# Nanobody variants against a Marinilactibacillus DUF2507 domain-containing protein

Target, the DUF2507 domain-containing protein: MAEELPKNASLDAILLLRDQLLENLLGEEIDDILYWAGKELARQKHAHSVNDLPAMFDLFSFGTLTLENQRKHKLEYRLTGEVVEERLNHHSSASFALETGYLAQQLQVIDQIYTEAIYEVKVRKKEVWITVQSDPKEPLS

Starting nanobody, numbered sequentially along the chain: QVQLQESGGGLVQPGGSLRLSCAASGSDFELYSMGWYRQPPGKQREWVATINTRDFARYADSVKGRFAISRDNAKNTVYLQMNDLKPEDTAVYYCNAATRTTQSWGQGTQVTVSS

Modelled complex:
């Protein structure tokens, strides 16, 4: 039997790794572990400017990143696109903690302000919202 | 949009120094993160240094300890002091101004390090 090529092999690999294997391995701790891992990834794969971040998100197949709201110490990003839609179509509880930690750490380094982030999945809209909070009065570690 | 004009490039011997300037026209200079990038001959443009709106500077590993970025918000100008120059520093140097949603580039100034 000739092997059947997947319709989108790269996307299928992402679903397998992110939404099956890592969830099985990390269990209930997945968000905490992946948030930290995202920060570590950001330390190894630096953005030089906030304007680099959408391209880096595309490069890593995290999705299409858009800044929707900006306040003094709070940013609201929206994460969309085919990767996000397919992950949520197959796993409504898919973790986006890796992307969230990556974004938080990149912004902390770029802005030089203590920064953390949280995410919320909009399952029906097939998008993720990432809220980034910074505190210029907190020392950087 | 801000418009950027670089100056201060030129020919210098290895070990020498140059100071690049980038004058910005337009309002709200203090709200921009400012940076320097360079394009060596036959290569892609690469990041050199950035100074954010809080005056924190970051540098590429290849220039740490030799280059210093600074800004003067009163003069709408960013500077790149380049010391201990090496032939591999030869490039067109570009000034960059960015907010979270926009960015602008200067036309570039040539720096050539050669004996």
């Amino acid at each position: 039997m000739a092997e059947e090529l997947p319709k989108n092999a790269s996307l299928d690999a992402i679903l397998l790794l992110r939404d099956q294997l890592l969830e099985n391995l990390l269990g209930e701790e997945i968000d905490d572990i992946l948030y930290w891992a995202g920060k570590e990834l950001a330390r190894q794969k630096h953005a030089h400017s906030v304007n680099d971040l959408p391209a880096m998100f595309d490069l890593f197949s995290f999705g299409t990143l858009t800044l929707e709201n900006q306040r003094k110490h709070k940013l609201e990003y929206r994460l969309t696109g085919e990767v996000v839609e397919e992950r949520l179509n197959h796993h409504s509880s898919a973790s986006f903690a890796l992307e969230t930690g990556y974004l938080a750490q990149q912004l902390q380094v770029i802005d030089q302000i203590y920064t953390e982030a949280i995410y919320e999945v909009k399952v029906r809209k097939k998008e993720v919202w990432i809220t980034v909070q910074s505190d210029p009065k907190e020392p950087l570690s | 949009q801000v418009q950027l004009q670089e100056s201060g490039g030129g020919l210098v011997q290895p070990g020498g120094s140059l100071r690049l300037s980038c004058a910005a026209s337009g309002s709200d200079f203090e709200l921009y993160s400012m940076g320097w990038y360079r394009q060596p001959p036959g290569k892609q443009r690469e990041w050199v240094a950035t100074i954010n709106t809080r005056d924190f500077a970051r540098y590429a590993d290849s220039v740490k300890g030799r280059f210093a970025i600074s800004r003067d918000n009163a003069k709408n100008t960013v500077y790149l002091q380049m010391n201990d120059l090496k032939p591999e520093d030869t490039a067109v140097y570009y000034c960059n101004a960015a907010t979270r949603t926009t960015q602008s580039w200067g036309q570039g100034t040539q720096v050539t390090v050669s004996s």

All structures and effects on binding described here were computed, not measured in an experiment.

## R100Y

The CDR3 mutation R100Y left predicted affinity about the same, and the starting design remained the parent. The nanobody's Arg100 lay against target Val50, Leu67, Gln70 and Leu75 and formed a salt bridge with Asp111. Tyrosine kept that packing and offered Asp111 a hydrogen bond instead, suggesting that a positive charge was not essential here.

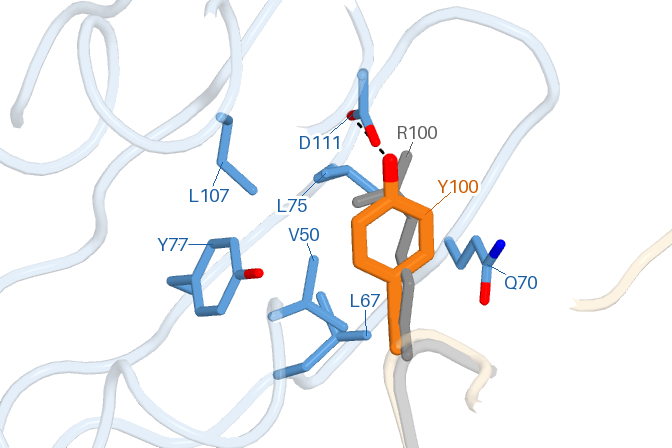
R100Y near target Val50, Leu67, Gln70, Leu75 and Asp111, with the old side chain gray, the new one orange and target residues blue. Dashes in these pictures mark polar contacts in a single prediction; the text counts only contacts that most of the models share.

## A98L

With A98L in CDR3, the nanobody was far less likely to bind, by the model, and the mutation was dropped. Ala98 had only grazed target Ser49 and Asn51. The variant could not be placed reliably on the target, so crowding by the longer leucine is only a possible explanation.

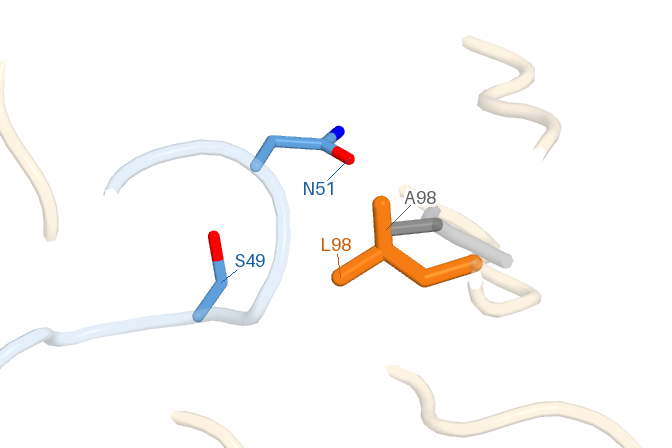
A98L beside target Ser49 and Asn51.

## R54N

R54N, in CDR2, was expected to hurt binding and was not kept. Arg54 had rested against target Ile113, whereas the asparagine variant had no dependable binding geometry. The shorter side chain may have lacked the reach to cover that hydrophobic residue.

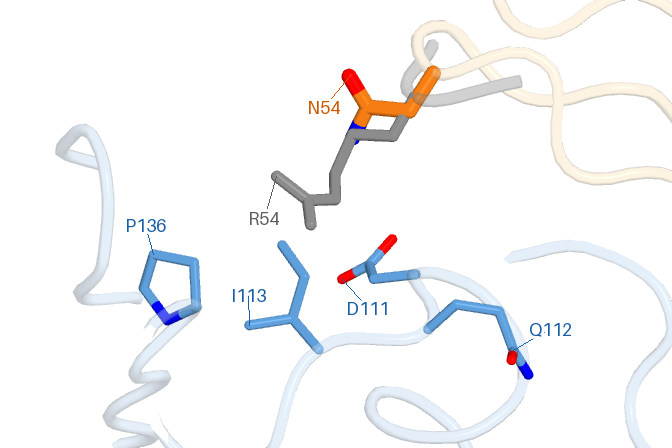
R54N with target Asp111, Gln112, Ile113 and Pro136.

## F56I

Predicted affinity was essentially unchanged by F56I in CDR2, so the parent stood. Phenylalanine and isoleucine both leaned on target Gln112. This contact with a polar loop residue apparently did not require an aromatic ring.

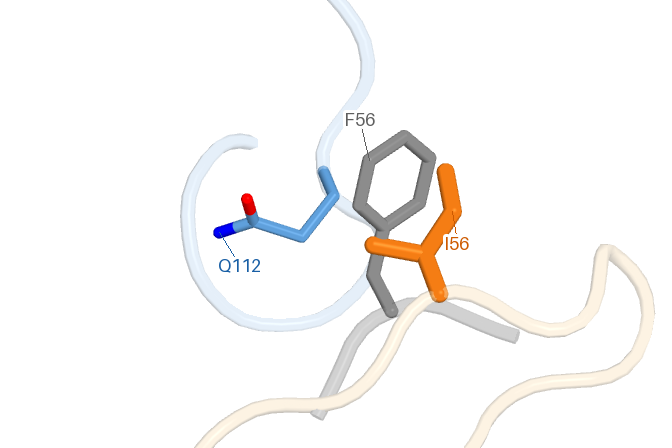
F56I next to target Gln112.

## A98V

A98V was computed to be neutral and was not carried forward. Like alanine, valine brushed target Ser49 and Asn51, and it also came lightly against Val50. Taken with A98L, this suggested that the CDR3 site had room for a compact side chain but gained little from being filled.

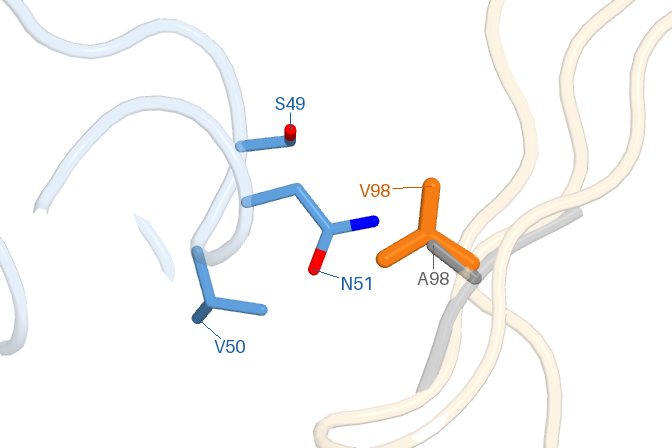
A98V with target Ser49, Val50 and Asn51.

## T50I

The CDR2 mutation T50I lowered predicted affinity and was discarded. The nanobody's Thr50 had made only glancing contact with target His48, and the variant's placement was uncertain. A larger, wholly nonpolar side chain may have fitted poorly beside this polar loop.

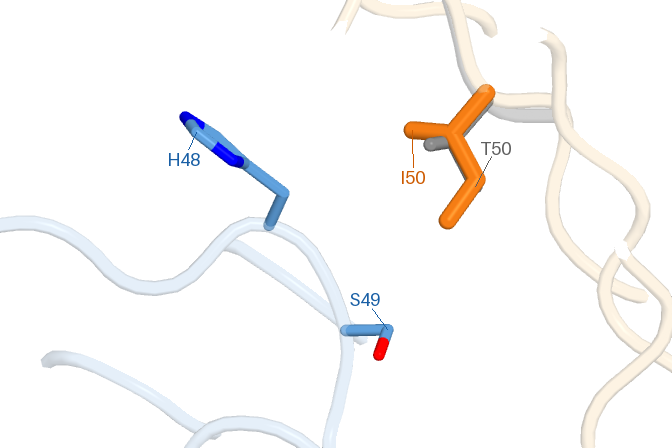
T50I near target His48 and Ser49.

## F56L/R58L

Together, F56L/R58L in CDR2 were computed to be strongly unfavorable, and neither was kept. In the parent, Phe56 met target Gln112, while Arg58 hydrogen-bonded to the His48 backbone and lay against Val109. No reliable complex emerged for the variant. Leucine cannot supply arginine's side-chain hydrogen bond, and position 56 had tolerated isoleucine, so R58L was the likelier cause, although the pair was not separated.

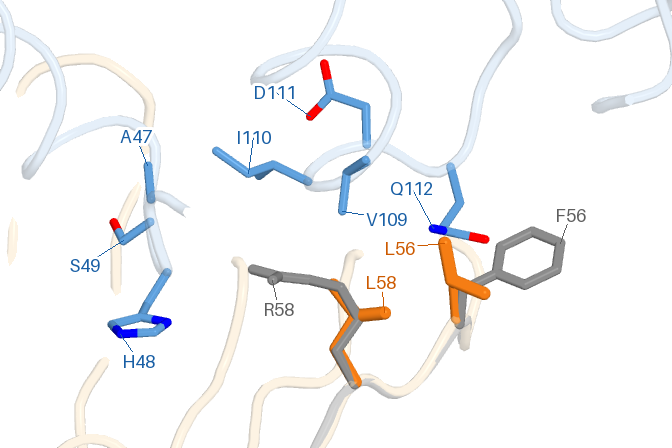
F56L/R58L laid onto the parent's pose, with target residues including His48, Val109 and Gln112.

## S33Y

S33Y in CDR1 raised predicted affinity greatly, and this variant became the parent. Ser33 had no consistent contact with the target. Tyrosine reached target Val50, Ile110 and Asp111 and hydrogen-bonded to the aspartate. A ring tipped with a hydroxyl plausibly suited this patch, where hydrophobic side chains adjoin a carboxylate.

CDR2 also gained hydrogen bonds to the target's backbone: Thr50 to His48, Arg54 to Asp111, and Arg58 to Ala47. Although Arg100 lost its packing against target Gln70, the nanobody appeared to sit more closely overall.

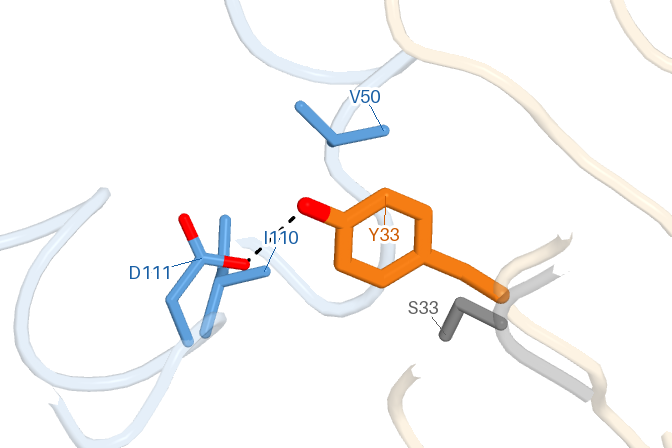
S33Y with target Val50, Ile110 and Asp111.

## R54W

The model made R54W much less likely to bind than the new parent, which was retained. In CDR2, Arg54 had been donating hydrogen bonds to the backbone of target Asp111 and Gln112 while covering Ile113. Tryptophan preserved only the Ile113 contact. With asparagine also unfavorable, the site seemed to prefer arginine's combination of length, flexibility and hydrogen-bond donors.

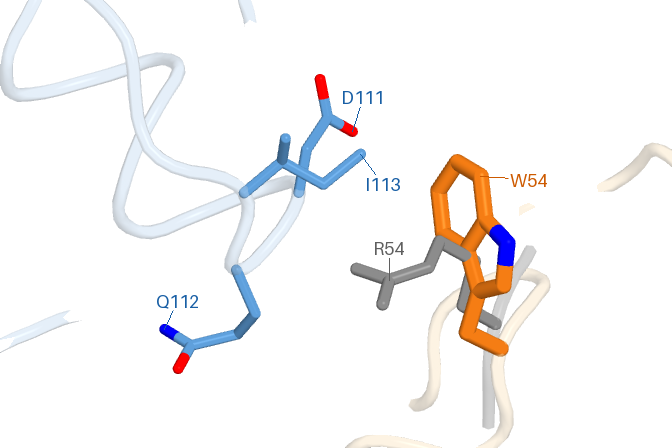
R54W with target Asp111, Gln112 and Ile113.

## Y33G

Y33G was expected to hurt binding severely, so Tyr33 stayed in CDR1. Glycine gave up the packing on target Val50, Ile110 and Asp111, along with the hydrogen bond to Asp111. The bond from the nanobody's Thr50 to the His48 backbone also disappeared. Both small residues tried at position 33 thus left the patch uncovered, supporting a role for tyrosine as an anchor.

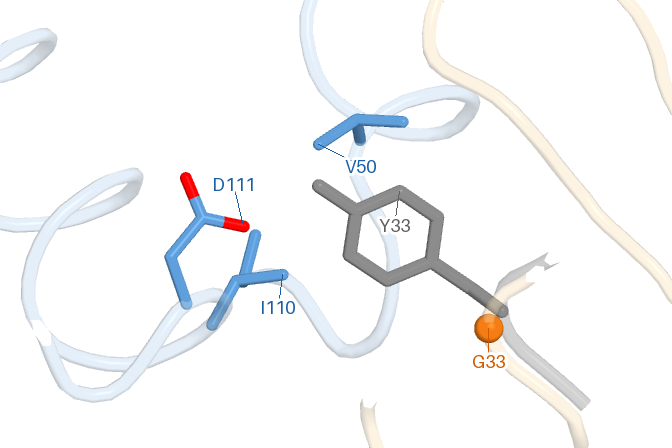
Y33G with target Val50, Ile110 and Asp111.

## T50G/F56G

The CDR2 pair T50G/F56G was computed to be favorable, and both mutations joined S33Y in the parent. Gly50 lost threonine's hydrogen bond to the target's His48 backbone, and Gly56 only skimmed Gln112, where phenylalanine had packed. However, the backbone of the nanobody's Ala57 now hydrogen-bonded to Gln112, and Arg58 gained contact with target Ile110.

Removing the side chains may have let CDR2 settle closer to the target. Neither glycine was tried alone, so the benefit could not be assigned to one of them.

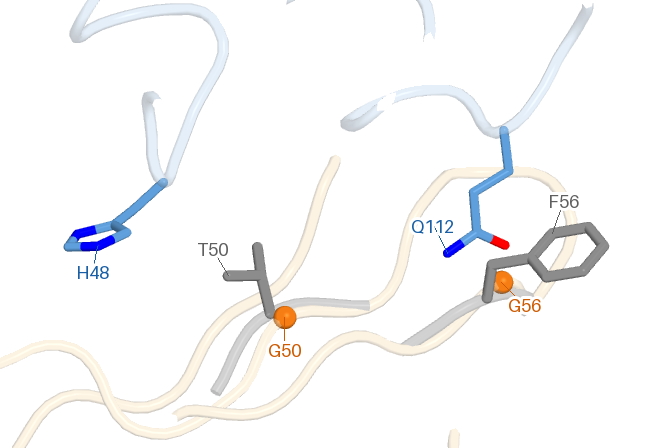
T50G/F56G with target His48 and Gln112.

## R100Q

R100Q made little difference to predicted affinity and was not adopted. In this parent, Arg100 of CDR3 contacted target Val50, Leu67 and Leu75, hydrogen-bonded to Gln70 and formed its salt bridge with Asp111. Glutamine retained only the Val50 and Leu67 contacts but found a hydrogen bond to target Tyr77, while the nanobody's Gln103 gained one to Asn51. These gains may have offset the losses.

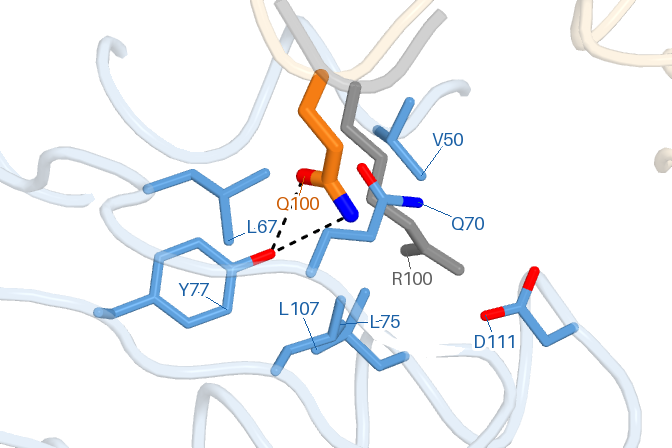
R100Q with target residues including Val50, Leu67, Tyr77 and Asp111.

## R100Y on the S33Y/T50G/F56G parent

On this parent, R100Y gave higher predicted affinity and was carried forward. Tyrosine gave up arginine's salt bridge to target Asp111 and hydrogen bond to Gln70, but lay against Val50, Leu67, Gln70 and Leu75. Elsewhere in CDR3, Ala98 now pressed against target Asn51, and Gln103 hydrogen-bonded to it.

The ring probably suited this largely hydrophobic surface. Because the same mutation had been neutral in the starting design, its value seemed to depend on the intervening changes, perhaps because Tyr33 now supplied a partner for Asp111.

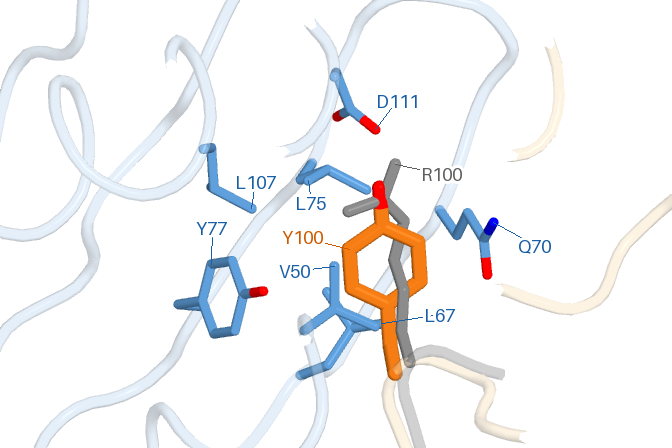
R100Y with target Val50, Leu67, Gln70, Leu75 and Asp111.

## R58G

R58G in CDR2 was computed to be unfavorable, and arginine was retained. Arg58 had linked separate stretches of the target, bonding to the His48 backbone and lying along Val109 and Ile110. Glycine had only a faint contact with Gln112. In CDR3, the backbones of Thr99 and Thr102 gained hydrogen bonds to target Asn51 as Ala98 lost its packing there, but this rearrangement apparently did not compensate.

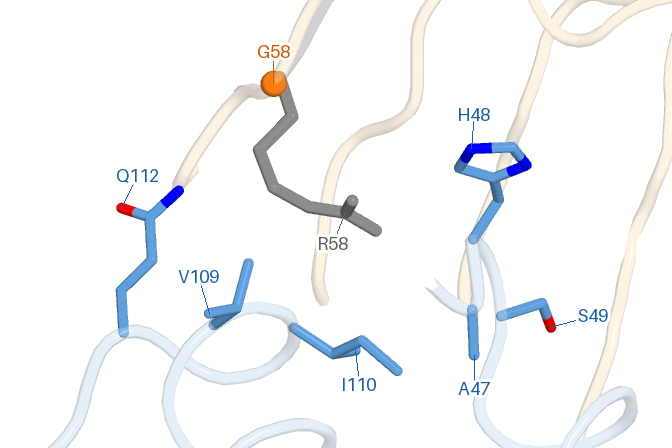
R58G with target residues including His48, Val109, Ile110 and Gln112.

## Y100E

Predicted affinity was lower with Y100E in CDR3, leaving the parent in place. Glutamate still met target Val50 and Leu67 but lost tyrosine's contacts with Gln70 and Leu75. Since the similarly sized glutamine had matched arginine, charge may have mattered as well as coverage: a carboxylate is poorly suited to a hydrophobic surface near the target's Asp111.

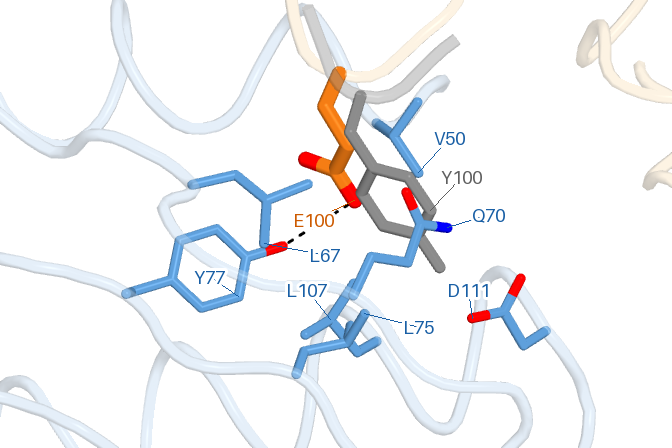
Y100E with target Val50, Leu67, Gln70, Leu75 and Asp111.

## The final design

The best design carried S33Y/T50G/F56G/R100Y. It had a confidently modelled interface and was far more likely to bind than the starting nanobody, by the model.

Final sequence: QVQLQESGGGLVQPGGSLRLSCAASGSDFELYYMGWYRQPPGKQREWVAGINTRDGARYADSVKGRFAISRDNAKNTVYLQMNDLKPEDTAVYYCNAATYTTQSWGQGTQVTVSS

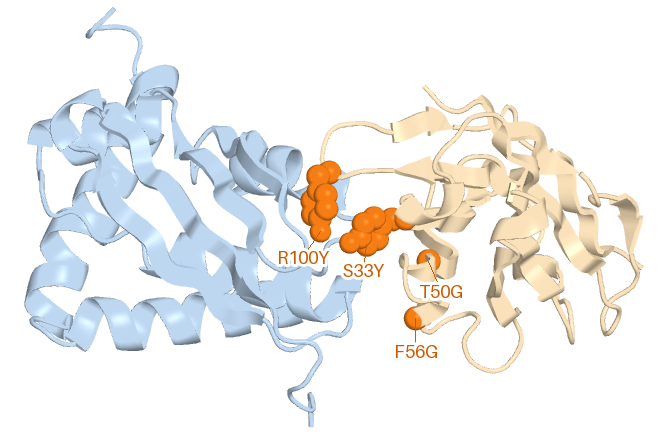
The final complex, with the target pale blue, the nanobody pale orange and the side chains that differ from the start as orange spheres.

## What the predictions favor for this target

The predictions favored tyrosine at two nanobody positions flanking target Val50. Tyr33 gave the largest gain, covering Val50 and Ile110 and hydrogen-bonding to Asp111. Tyr100 covered Val50, Leu67, Gln70 and Leu75, but outperformed arginine only once the other mutations were present.

In CDR2, long side chains with hydrogen-bond donors were preferred at positions 54 and 58: Arg54 against target Ile113, and Arg58 spanning the His48 backbone, Val109 and Ile110. Glycines at 50 and 56 were favored as a pair, accompanied by a backbone bond from Ala57 to target Gln112. The final interface also included unvaried residues, with framework Trp47 against target His48, Asn52 bonded to the Ile110 and Asp111 backbone, and Gln103 bonded to Asn51. Position 98, also beside Asn51, accepted the compact alanine or valine.

The predictions argued against a small residue at 33, isoleucine at 50, leucine at 98 and glutamate at 100, and against every replacement tried for Arg54 or Arg58.